Student: How does a binder grip a mostly helical surface where a few nonpolar side chains lie among many acids and some arginines? That is the problem on this bacterial flavoprotein domain-containing protein.

Target sequence: MIDSYTFGRMVIDGRVYQADLMIVSGQVQAGWWRREGHLVEVEDVTDILAARPEILVVGTGSPGQMRVSDTLARTLRDLAIELVEQPTPAATATYNQLAAEGRNTAAAFHLTC

Starting minibinder, 66 residues: NQERRFLRALRELRRQGRSARAIRQLLRLYILLRIFREQRNERNFNRFRRIFRRLARRNGASDNYQ

Modelled complex:
Amino acid sequence: MIDSYTFGRMVIDGRVYQADLMIVSGQVQAGWWRREGHLVEVEDVTDILAARPEILVVGTGSPGQMRVSDTLARTLRDLAIELVEQPTPAATATYNQLAAEGRNTAAAFHLTC
Amino acid sequence: NQERRFLRALRELRRQGRSARAIRQLLRLYILLRIFREQRNERNFNRFRRIFRRLARRNGASDNYQ
């Protein structure tokens, strides 16, 4: 459960994170790094793809300039993984709602601009 | 067969003491390759096979796993 998000800072289960992160199978993977800072490629999310969640929530930052590559979007469709791309403030609420509904949900969050 | 070669490459990297993160990433890629093969999705299979090979080379695995 994500407790709060403000620019550059996310609190999850009482722990503070100040770098980009993923949530995979209910576990936070801190220090998520991408080759291109505002582009999410297949190679950046292989742990998520292999876990085959029902839904991947991508928090695109604030104001939300990060995006998912066309190849990654196609790969998600081929694996029947629903994609939700939203600015990170909205994405945190979406993640919490889907997780509370019992949906198998992964996330990848960009915390800054 | 390619599955045996992939698994051999992973075991070799583990024996060499390569990072657990790199081994986990290669295992995840191997899982995806199996999925795309079962789906007969040649485009994704070939793309992820190339990604696997590039990551394996970066971590010092030999090319004989192709």

Tutor: It has to cover nonpolar groups without burying unpaired charges. All structures and changes in binding here come from computation, not measurement.

Student: Take R28D+L29Y+I35Q+I51R. On binder helix 2, R28 pairs with target D47 and touches A50, L29 meets target T46, and I35 meets target R52. On helix 3, I51 touches target E43.

Tutor: This candidate comes out behind the start in the prediction, with no reliable placement. An aspartate facing target D47 may be repelled, but any of the mutations could contribute.

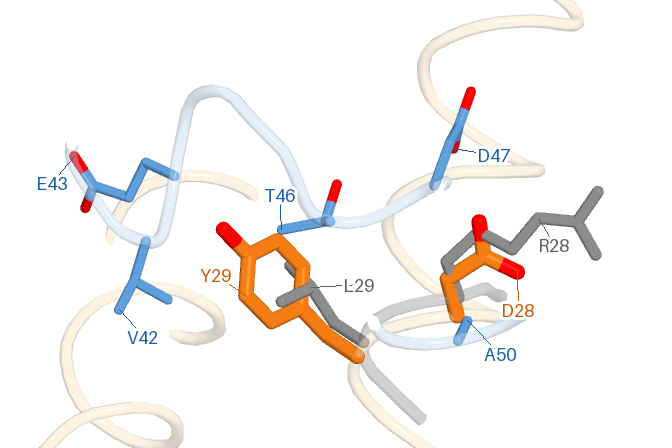
R28D and L29Y on the earlier pose near target T46, D47 and A50, with old side chains gray, new ones orange and target residues blue. Dashes in these pictures mark polar contacts in a single prediction; the text goes by what most predictions agree on, which may be fewer bonds.

Student: What about N44M+F48Y on helix 3? N44 hydrogen-bonds to target D78, and F48 rests against target V42, L49 and T75.

Tutor: Predicted affinity falls, so the start stays. The binding geometry is uncertain, leaving no contacts to explain why.

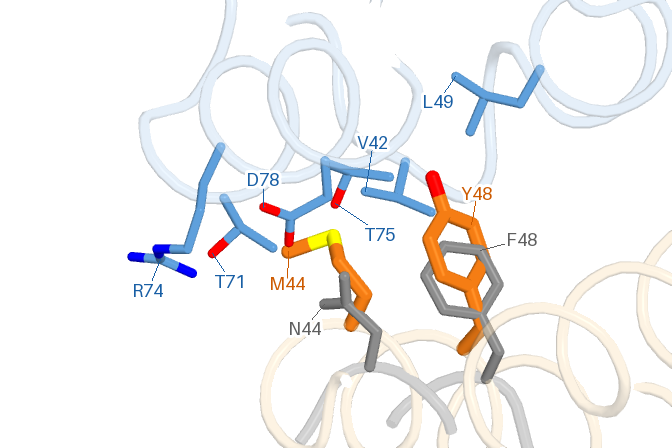
N44M+F48Y on the earlier pose, with target V42, L49, T75 and D78.

Student: And N44M alone, giving up that hydrogen bond?

Tutor: It is predicted to be beneficial, giving the best design so far. Methionine lies against target D78 and L79, probably adding nonpolar contact. The binder shifts, and its Q39 and N41 lose their hydrogen bonds to target D78. This implicates F48Y in the previous candidate, perhaps because its hydroxyl suits a largely nonpolar patch poorly.

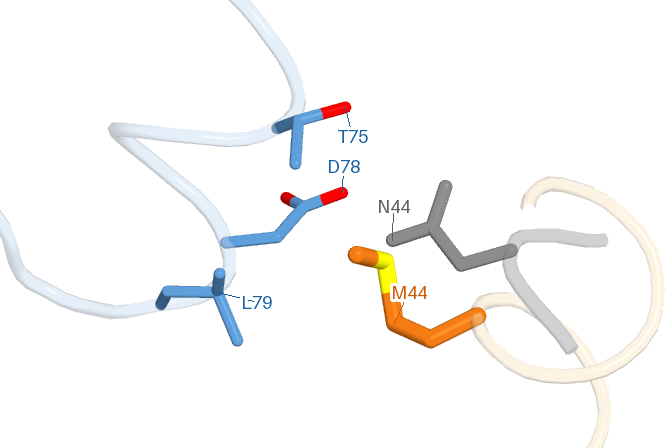
N44M beside target T75, D78 and L79.

Student: R47H+R58G changes two helix 3 arginines. R47 bonds to target T75 and D78, touches T71 and lies near R74. R58 pairs with target E43 and leans on R35.

Tutor: That comes out far behind in the prediction, without a dependable pose. Losing both salt bridges is a plausible cause.

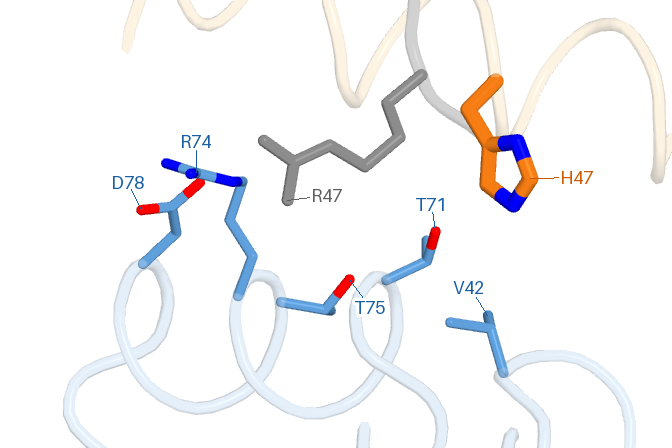
R47H with target T71, R74, T75 and D78.

Student: In F36N+R54Y, helix 2's F36 starts against target L79, and helix 3's R54 pairs with target E41 and E43.

Tutor: The pair is predicted to be very harmful. No convincing complex emerges, possibly because nonpolar cover and charge pairing disappear together.

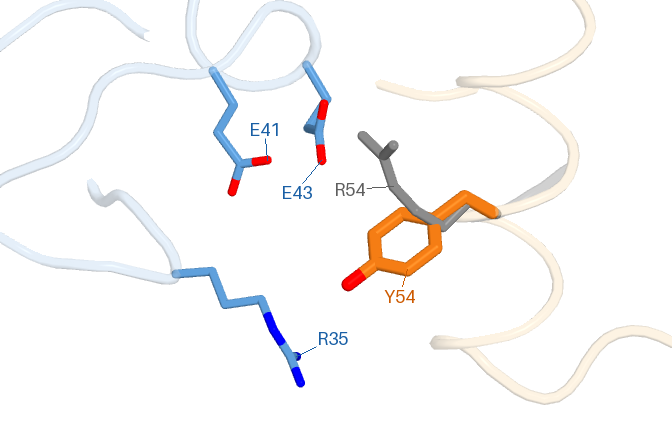
R54Y on the earlier pose near target R35, E41 and E43.

Student: How about R28K+L32M+R47A+F48L? R28 contacts target T46 and D47, L32 covers target L49 and A50, and R47 and F48 keep the partners already described.

Tutor: Predicted affinity falls steeply, and the placement is unresolved. Even substitutions that preserve charge or hydrophobicity alter shape, though no single mutation can be blamed.

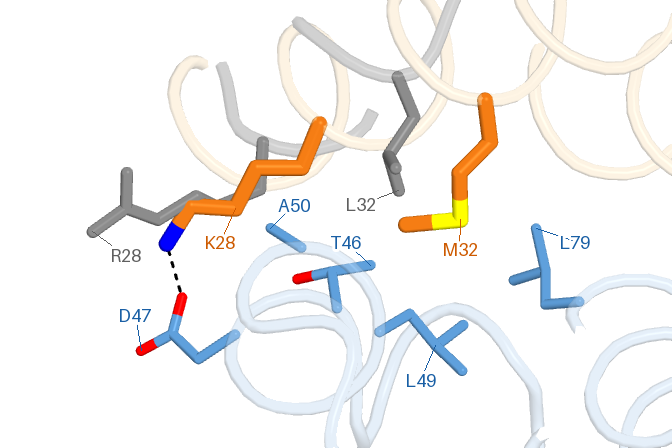
R28K and L32M with target T46, D47, L49 and A50.

Student: Consider Q25K+R28T on helix 2. Q25 hydrogen-bonds to the backbone of target E43, while R28 forms its salt bridge with target D47.

Tutor: This comes out ahead in the prediction, and both mutations carry forward. K25 touches target E43 and pairs with D44, while T28 touches target T46 and hydrogen-bonds to D47. The benefit may come from engaging another acid while keeping the first.

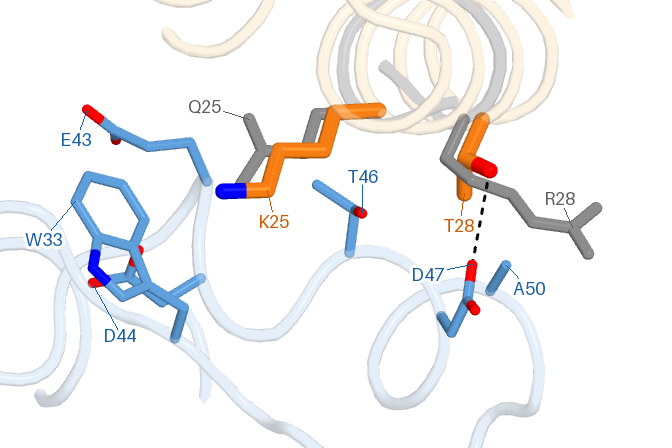
Q25K+R28T near target E43, D44, T46 and D47.

Student: What of T28Q+R47S+I51Q+R58Y? T28 has those new contacts, I51 now touches target V42, and the arginines pair with target D78 and E43.

Tutor: It is predicted to be strongly deleterious, with no trustworthy pose. Removing two positive charges and a nonpolar side chain may be too costly.

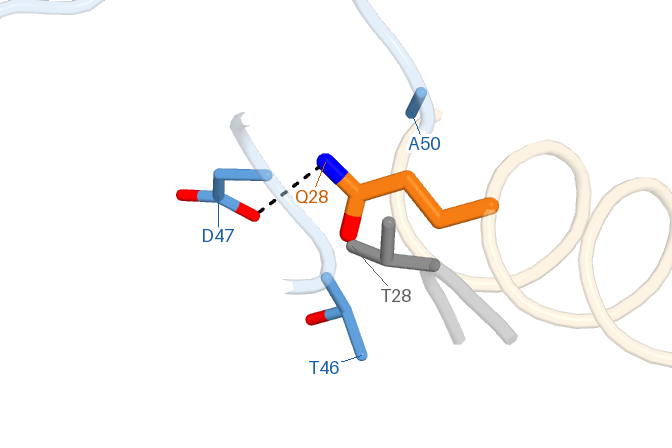
T28Q beside target T46, D47 and A50.

Student: And K25E+T28I+R34E+L55A? K25 and T28 engage target D44 and D47, R34 has no lasting partner, and L55 only grazes target E43.

Tutor: Predicted affinity falls sharply. The complex is poorly defined, but turning two positive residues negative could repel this acidic surface.

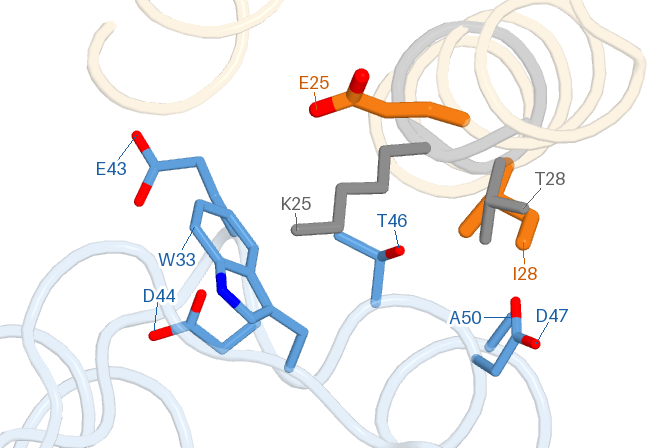
K25E and T28I with target E43, D44, T46 and D47.

Student: With R43N+M44K on helix 3, R43 starts paired with target D78, and M44 sits against target T75, D78 and L79.

Tutor: The candidate lands far behind in the prediction and cannot be placed reliably. Lysine may put a charge where methionine was partly buried.

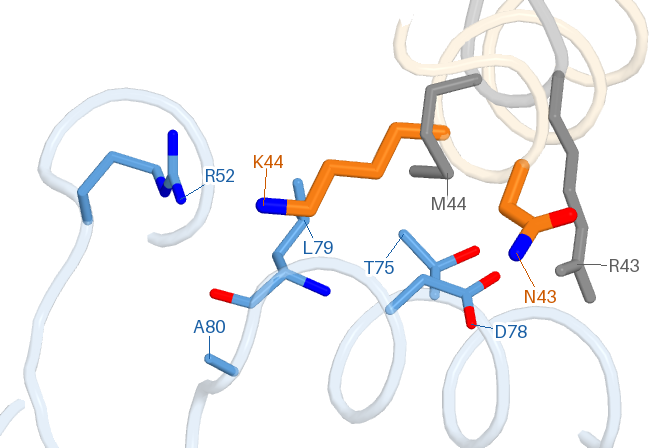
R43N+M44K on the earlier pose near target T75, D78 and L79.

Student: What does R58K do alone? That arginine pairs with target E43 and lies against R35 despite their like charges.

Tutor: It is predicted to be very harmful, leaving the pose uncertain. Charge alone seems insufficient here. Arginine's flat guanidinium group can stack and form hydrogen bonds in ways lysine cannot.

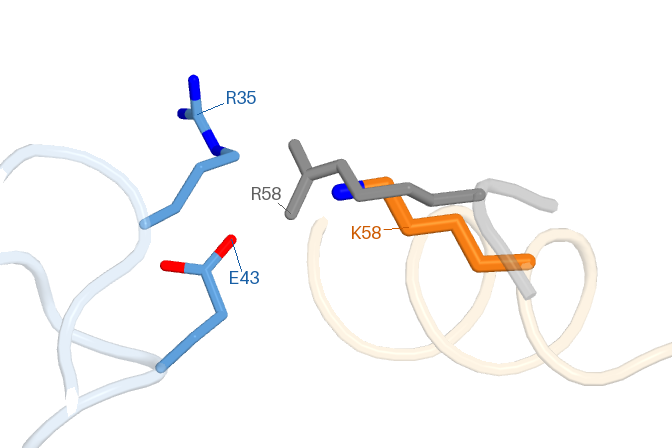
R58K with target R35 and E43.

Student: And R43V, which removes a salt bridge to target D78?

Tutor: It is predicted to be neutral and is not kept. Valine finds no regular partner, so that bridge looks dispensable. This points toward M44K in the earlier pair, although asparagine need not behave like valine.

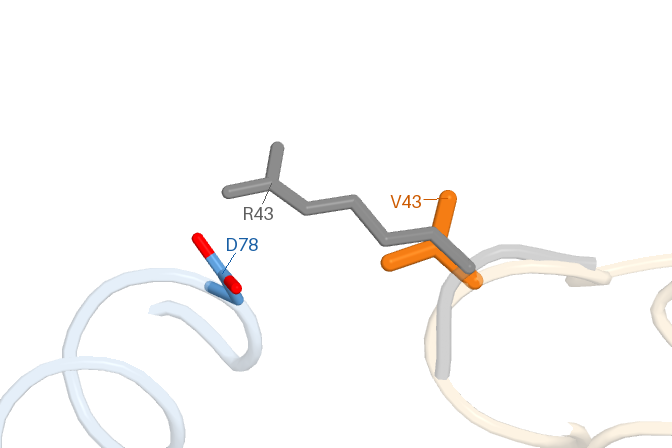
R43V near target D78.

Student: Take L32K+F36Y+I51R+R54K. L32 covers target L49 and A50, F36 meets target L79, I51 meets target V42, and R54 pairs with target E43.

Tutor: Predicted affinity falls a long way, and no clear pose remains. Charges at the nonpolar positions 32 and 51 are reasonable suspects.

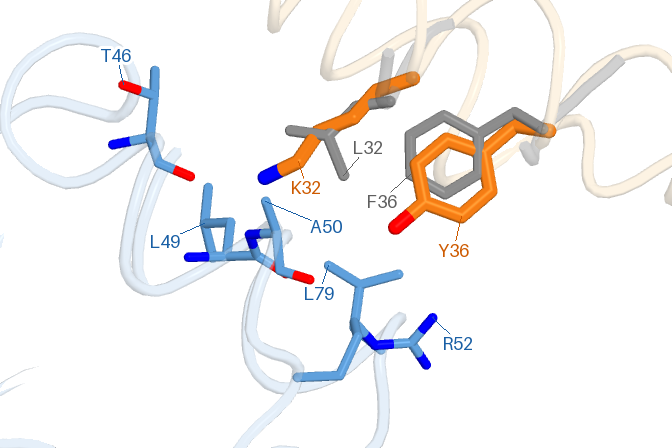
L32K and F36Y on the earlier pose with target L49, A50 and L79.

Student: How does L10I+F36Y+E38R+R47D fare? L10 on helix 1 and E38 on helix 2 lack stable target contacts. F36 touches target L79, and R47 bonds to target T75 and D78, near R74.

Tutor: The set is predicted to be helpful and becomes the best design so far. Y36 hydrogen-bonds to target D78, and D47 to target T71. The binder shifts: K25 trades its salt bridge for the backbone of target E43, and T28 loses its hydrogen bond. The new bonds and less repulsion from target R74 may compensate, but the credit cannot be divided.

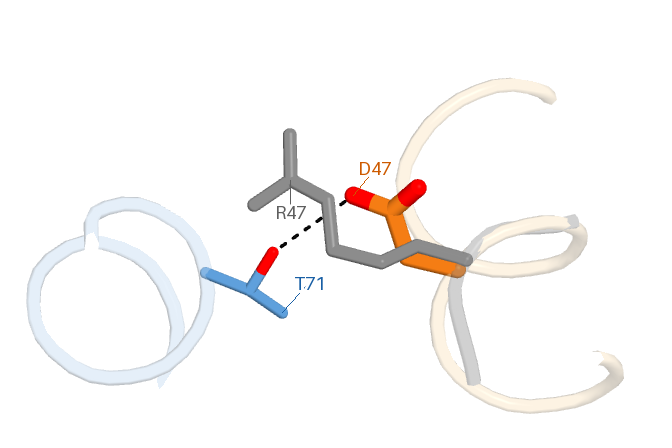
R47D beside target T71, with the old binder laid onto the new pose.

Student: What about I35F+F48I? I35 currently has no consistent partner, while F48 touches target V42, T71 and T75.

Tutor: Predicted affinity rises, and both are kept. F35 lies against target D78, and I48 retains target V42. Binder L32 moves onto target T75 and I51 reaches target E41, while binder D47 loses its bond to target T71. Redistributing bulk between the helices may improve the fit.

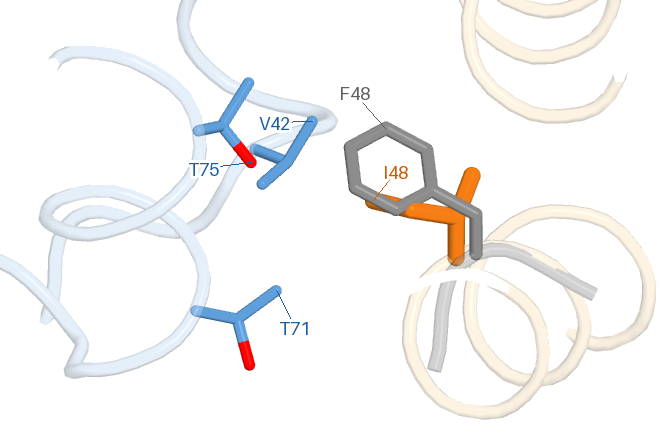
F48I with target V42, T71 and T75.

Student: And R8A+L27Q, on helices 1 and 2? Neither original residue steadily touches the target.

Tutor: They are predicted to be harmless, but are not adopted. Binder F35 picks up target L79, yet neither new side chain joins the interface, which probably explains the tie.

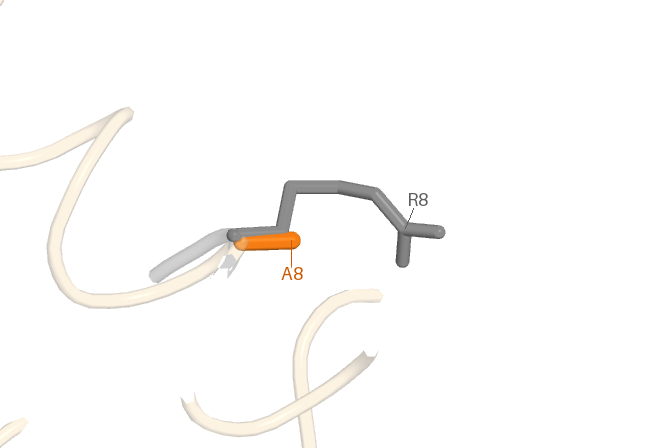
R8A, with no target residue near enough to draw.

Student: In N41D+D47E, the binder's loop residue N41 has no lasting contact, and its D47 just brushes target T71.

Tutor: That comes out level in the prediction, so the best design so far stands. D41 pairs with target R74 but also approaches target D78, so attraction and repulsion may cancel. E47 still only skims target T71.

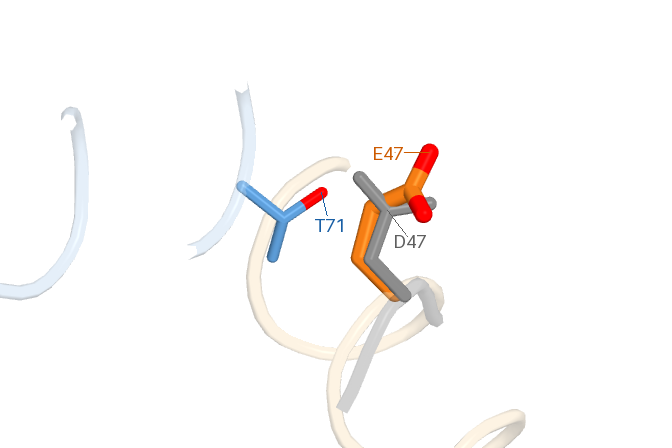
D47E near target T71.

Student: Which design is best overall?

Tutor: It carries L10I+Q25K+R28T+I35F+F36Y+E38R+N44M+R47D+F48I and comes out far ahead of the start in the prediction, with a confidently modelled interface.

Its sequence: NQERRFLRAIRELRRQGRSARAIRKLLTLYILLRFYRRQRNERMFNDIRRIFRRLARRNGASDNYQ

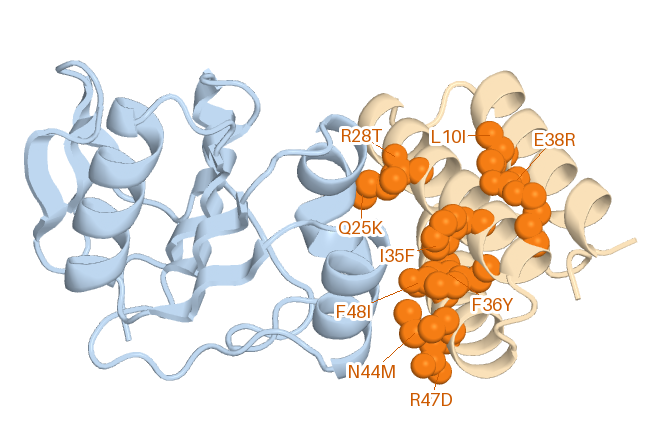
The whole final complex, with the target pale blue, the binder pale orange and side chains that differ from the start as orange spheres.

Student: So what does this target want from a binder?

Tutor: The predictions favor a nonpolar center. Binder L29 covers target T46, L32 and M44 meet target T75, and I48 and I51 meet target V42. The aromatic F35 and Y36 lie against target D78, with tyrosine adding a hydrogen bond.

Along the acidic edge, they favor positive side chains: R24 pairs with target D47, K25 reaches the backbone of target E43, and R54 pairs with that acid's side chain. The small T28 fits against target T46, and position 58, beside target R35, prefers arginine to lysine. The arginines at binder positions 43 and 47 appear replaceable.

The predictions disfavor tyrosine at binder position 48. They also argue against acids at 25 or 28 and positive charges at 32, 44 or 51, though that evidence comes only from combined mutations.